The target is the LpdD-like chaperone-like domain-containing protein from Desulfovibrio.

Target sequence: MHELSTGLAPFTTTLYPAKPTMMIHNRPQMPCEKHFERQCGRLHLRLDLYAQGADWLALLRGGAPHIGATALGLPPVERHAAAAFPAPLGRPGHREAALAQQVAYRLAEAGESAVCCCAGIHYEAITAEEIDLVLRLVKELTEEAARQLRHDRLARP

Starting minibinder sequence: MKKELTPKEIAAYMDIIFDALIEIQYGLPDNPDEEDFKKVLRKVAKENGFSSEQIEAMIEFAEEYGQFDAQFN

Here is the predicted structure of the unmutated complex.
């Protein structure tokens, strides 16, 4: 019997080792306005915010960087009764869609601005305990970022 | 049940809705449907102290704003 996965752990995903920085050290990058990170064991999660005018681009990364999903969070004023909570765009086989949506939603709430979250979190042979920890760490990162956005909004010039 | 929710109620409901979506996306089944989501949503909401009336309001809110269709299509 060769059922599609019997619930066994995800098979080892071959990760291409991150290229040494010397291979791409001159690639242009947008300035990161805010940086948040958490580490526990081999889990190292980063949340970077990049200003897009009054709105934000949020990159949620862990393990092997990539784009597993994207989501748009609308500011509260656009969440009228007919307002949409836009569906996330998830890649087949990736499980970050709801997480990206939650991050985008919470940051948009705090900053009263639009937030686009791109999330990519991948760890080879991740365990159920590690998945729970990832979710806890992401919640902590999101809360910290939300506090900063709320603080900046209330201190407006 | 009134259909008009305050912004505070909407925020509280959406927190629970997203937690439920995350739980189902990292759990099973392989192809969750709307009924799977409703089951998880009721569980998560009950664990967080919401009443049966509030839970049904969350489900109605999710249905009205297309959250089920957006998540499972």

All structures and effects described here are computed predictions, and none has been tested in the laboratory.

## Variant 1

M14R + D19E + Q71D changes three binder residues. M14 in helix 1 rests against target F85 and Y105, while its neighbor D19 hydrogen-bonds to target Q102 and pairs with R106. Q71 in helix 4 hydrogen-bonds to target Q101. The combination is predicted to reduce affinity. No reliable pose emerges, but placing a charge against two aromatic rings may contribute.

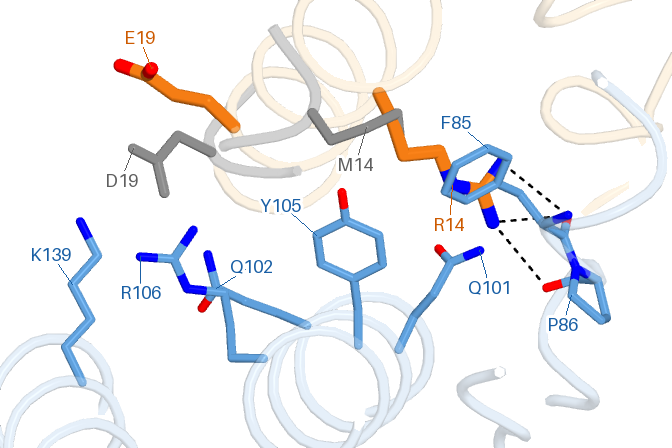
M14R and D19E near target F85, Q102, Y105 and R106, with old side chains gray, new ones orange and target residues blue. These views use one predicted model apiece and draw its polar contacts as dashes; the text counts only contacts that most of the models share.

## Variant 2

In I10T + D19Y + Q67N, binder I10 starts against target F85, D19 engages Q102 and R106, and Q67 in helix 4 grazes F85 and Q101. Our model estimates that binding diminishes. The pose is uncertain, though losing a nonpolar contact and a salt bridge could both matter.

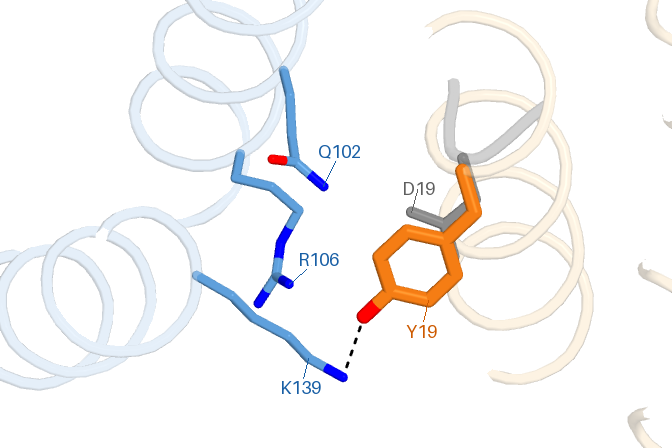
D19Y near target Q102, R106 and K139.

## Variant 3

Consider P7Q, at a helix 1 position with no lasting target contact. Predicted binding stays about the same. The glutamine reaches target P76, but this peripheral contact apparently adds little, and the parent sequence is retained.

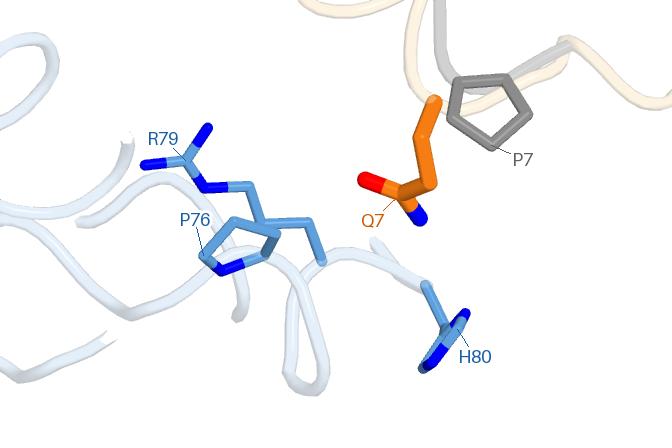
P7Q near target P76, R79 and H80.

## Variant 4

M14I alone replaces the methionine lying against target F85 and Y105. Modelled engagement falls relative to the parent sequence, and the binder cannot be placed with confidence. Isoleucine is also nonpolar, so this site may need methionine's flexible, unbranched shape.

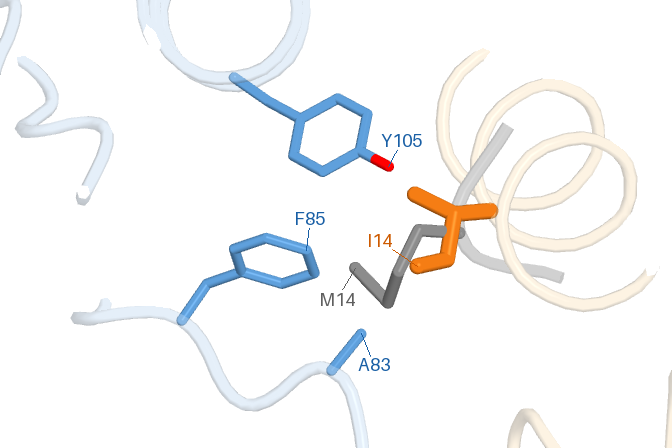
M14I near target A83, F85 and Y105.

## Variant 5

Q67M replaces a glutamine that only brushes target F85 and Q101. The mutation is predicted to enhance affinity greatly. M67 settles against F85, where its nonpolar side chain probably covers the ring better than a polar amide can. This becomes the parent sequence.

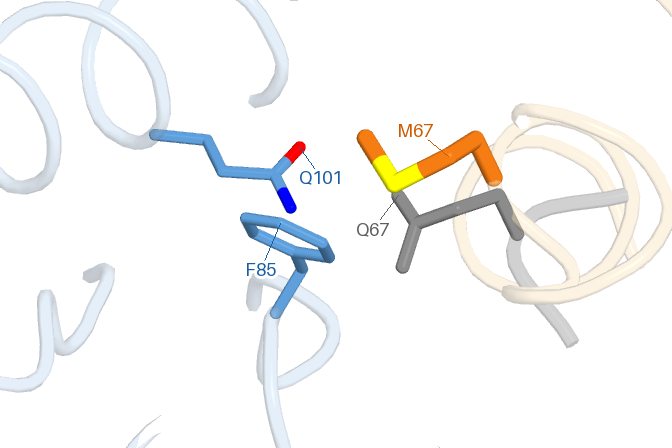
Q67M near target F85 and Q101.

## Variant 6

F18L shrinks a helix 1 residue that lies across target Q101, Q102 and Y105. Our model estimates a large loss of binding. Leucine touches the same residues, so the partners alone do not explain the drop. It probably fills the space less completely than a broad aromatic ring.

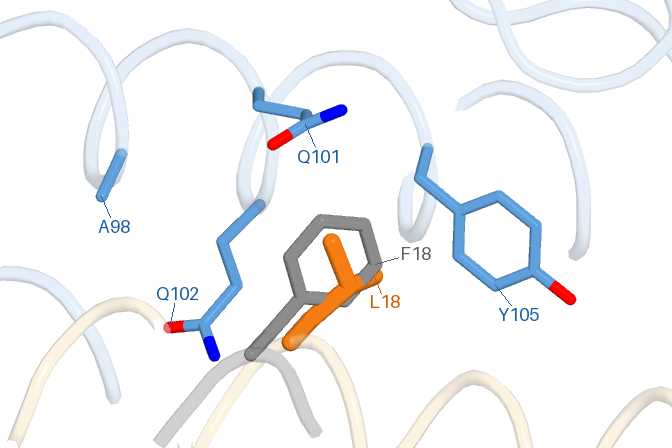
F18L near target A98, Q101, Q102 and Y105.

## Variant 7

Consider F18L + Y65N + F72Y. Besides the F18 change, it replaces binder Y65 in helix 3, which touches target A81 and F85, and F72 in helix 4, which has no stable contact. Predicted binding worsens. L18 keeps its partners, N65 retains only F85, and Y72 stays unengaged. The loss is smaller than with F18L alone, hinting that the other two mutations partly compensate.

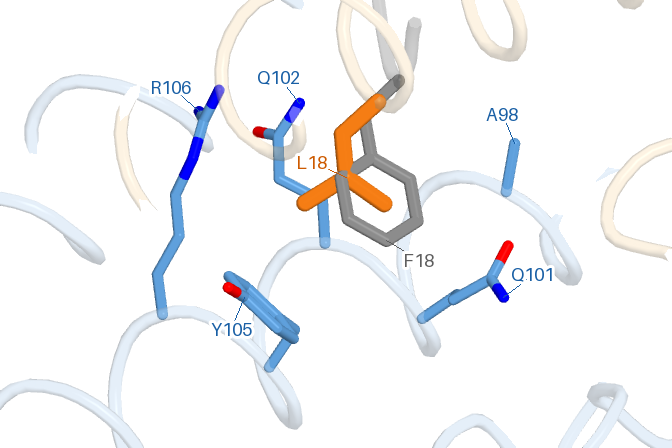
F18L near target Q101, Q102, Y105 and R106.

## Variant 8

A11N + Y65N + F72Y combines the same changes at 65 and 72 with one at binder A11, a helix 1 residue that just reaches target Y105. Modelled engagement improves over the parent sequence. N11 hydrogen-bonds to target Y105 and E109, while N65 touches F85 and Y72 remains unengaged. The new bonds are a plausible cause, although no mutation is isolated. All three enter the parent sequence.

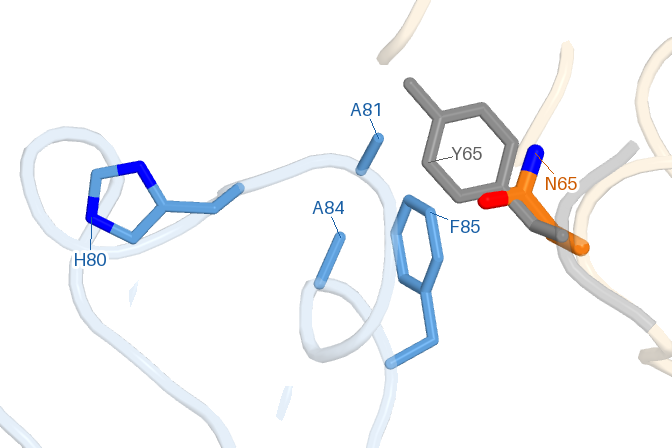
Y65N near target H80, A81, A84 and F85.

## Variant 9

M14K + F18S + A70L alters the two binder residues resting on target Y105, along with A70 in helix 4, which sits against target A87. It is predicted to reduce affinity sharply. No dependable pose results. Making both 14 and 18 polar likely disrupts the packing, and the effect of A70L cannot be separated.

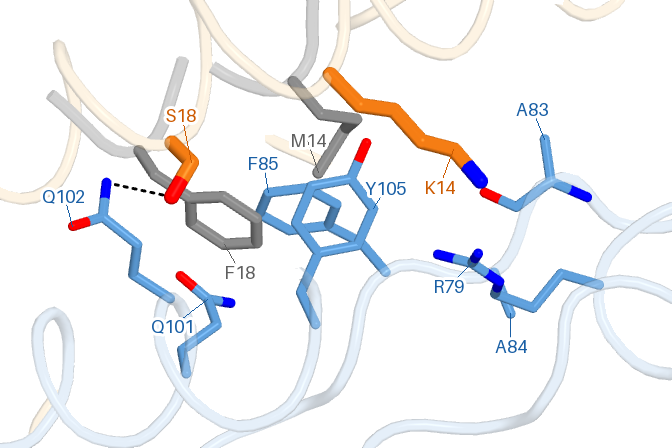
M14K and F18S near target F85, Q101, Q102 and Y105.

## Variant 10

N11S + M14Q + L21F changes the binder's hydrogen-bonding partner for target Y105 and E109, the methionine on F85 and Y105, and a helix 1 leucine that grazes A98. Our model estimates much weaker binding. S11 makes no lasting contact, Q14 only skims the rings, and F21 brushes A98 and Q101. Binder Q71 also loses its hold on A98. Several losses probably add up.

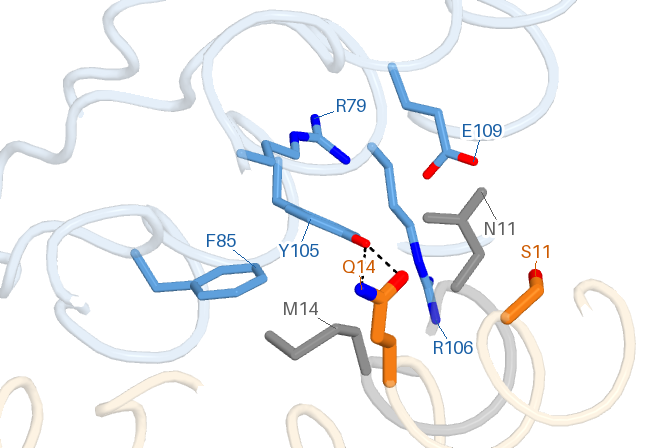
M14Q and N11S near target F85, Y105 and E109.

## Variant 11

Consider D15T + L21F + Q71N. Binder D15 in helix 1 pairs with target R106, L21 grazes A98, and Q71 hydrogen-bonds to Q101 and the A98 backbone. Predicted binding worsens greatly. T15 loses the salt bridge, F21 makes only light contact, and the shorter N71 touches A87 instead. Binder Y72 now reaches target P88 and Q101, apparently too little to offset these losses and the lost N11 hydrogen bonds.

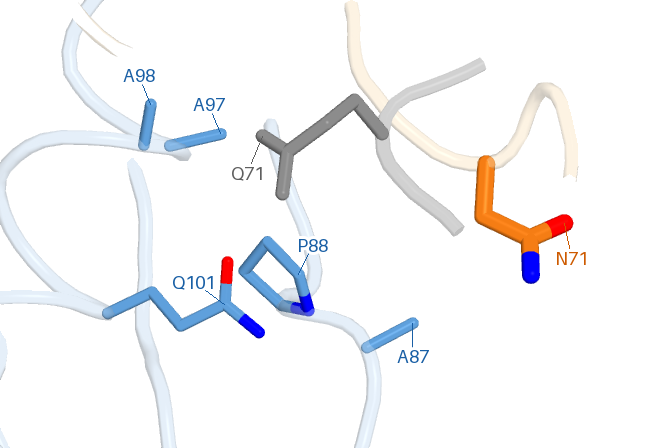
Q71N near target A87, A98 and Q101.

## Variant 12

F18I puts another aliphatic residue in place of the ring on target Q101, Q102 and Y105. Modelled engagement falls far below that of the parent sequence. I18 keeps these partners, but binder D19 and Q25 lose hydrogen bonds to Q102 and the A98 backbone. As with leucine, a smaller side chain seems to fit poorly.

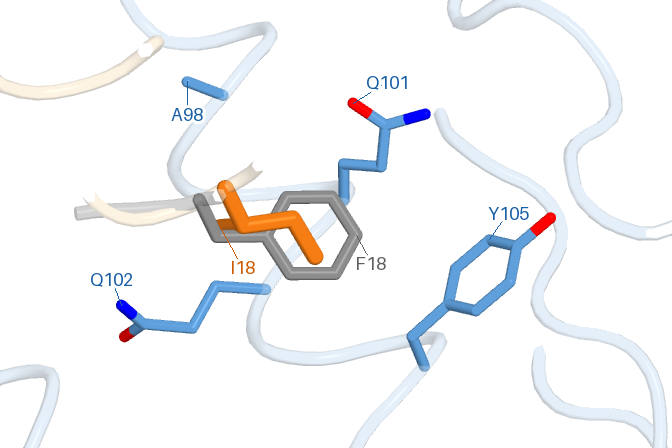
F18I near target A98, Q101, Q102 and Y105.

## Variant 13

D15T + D19L + Q25P changes three polar residues in helix 1. D15 pairs with target R106, D19 now engages Q102 and K139, and Q25 hydrogen-bonds to the A98 backbone. The combination is predicted to reduce affinity severely. The pose is unresolved, but both acidic charges are gone and proline may distort the helix.

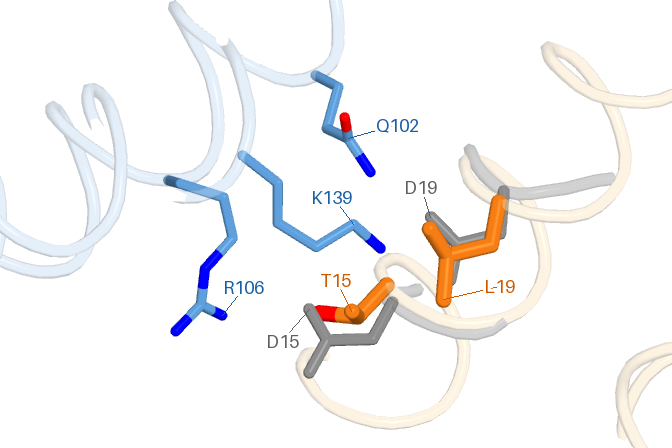
D19L and D15T, overlaid on the parent sequence's pose, near target Q102, R106 and K139.

## Variant 14

D19L + L21F + A70S replaces the binder residues that engage target Q102 and K139, graze A98, and rest on A87, respectively. Our model estimates a steep drop in binding. L19 has no stable partner, F21 and S70 touch the target only lightly, and Q71 releases A98. Losing the aspartate's polar bonds is one likely contributor.

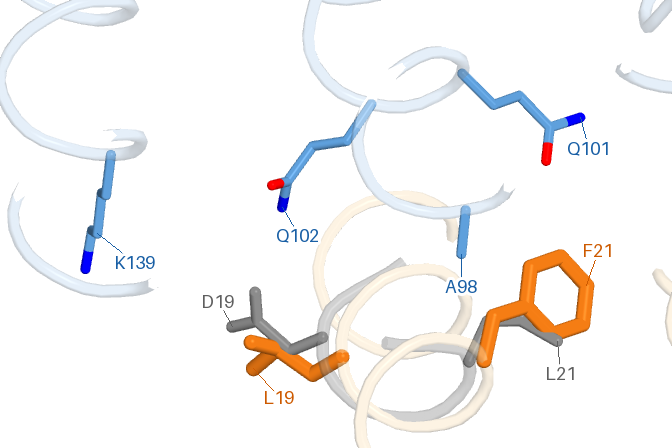
D19L and L21F near target A98, Q101, Q102 and K139.

## Variant 15

Consider N11D, which adds a charge to the binder residue bonded to target Y105 and E109. Predicted binding worsens. D11 forms a salt bridge with target R106 but gives up the original hydrogen bonds and lies close to the acidic E109. Repulsion and the lost bonds probably outweigh the new pairing.

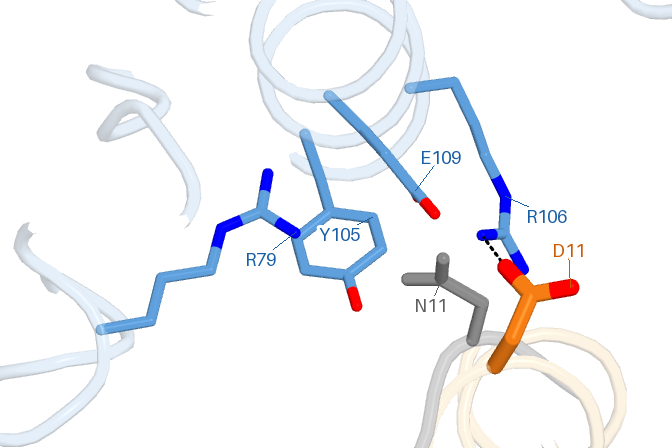
N11D near target Y105, R106 and E109.

## Variant 16

I10M changes a helix 1 residue that, in the current parent sequence, only brushes target Y105. Modelled engagement improves. M10 lies against target F85, probably because its longer side chain can reach the ring. The mutation is kept.

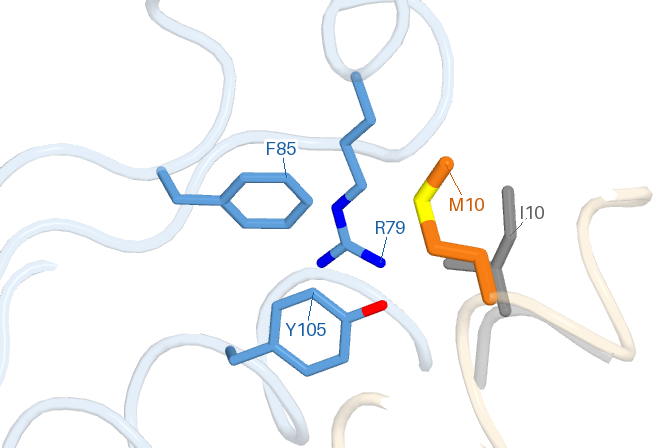
I10M near target R79, F85 and Y105.

## What the predictions favor

The best design carries I10M + A11N + Y65N + Q67M + F72Y and is predicted to bind far better than the starting sequence, with a confidently modelled interface.

Final sequence: MKKELTPKEMNAYMDIIFDALIEIQYGLPDNPDEEDFKKVLRKVAKENGFSSEQIEAMIEFAEENGMFDAQYN

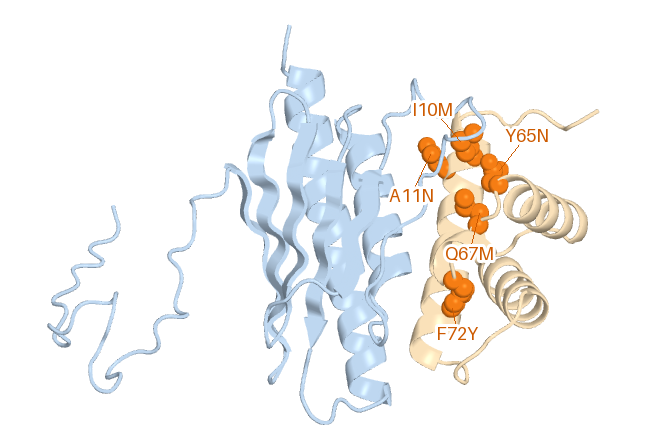
The final complex, with the target pale blue, the binder pale orange and side chains that differ from the start as orange spheres.

The predictions favor flexible nonpolar side chains around the target's F85 loop. Methionines at binder positions 10, 14 and 67 gather there alongside F61 and N65. Position 18 favors phenylalanine against target Q101, Q102 and Y105. Binder I22 and Y26, which were never varied, extend the packing toward target L99, I131 and L135.

Around this core, the favored design uses a neutral amide at 11 for target R79, Y105 and E109, and aspartate at 19 for Q102 and K139. Glutamines at 25 and 71 bond to the A98 backbone, and the small A70 sits against A87. Support for these choices, and for keeping D15, comes mostly from combined mutations and is less certain.

The predictions argue against branched or polar replacements at 14, smaller side chains at 18, an acid beside target E109, and trading established polar bonds for light contacts.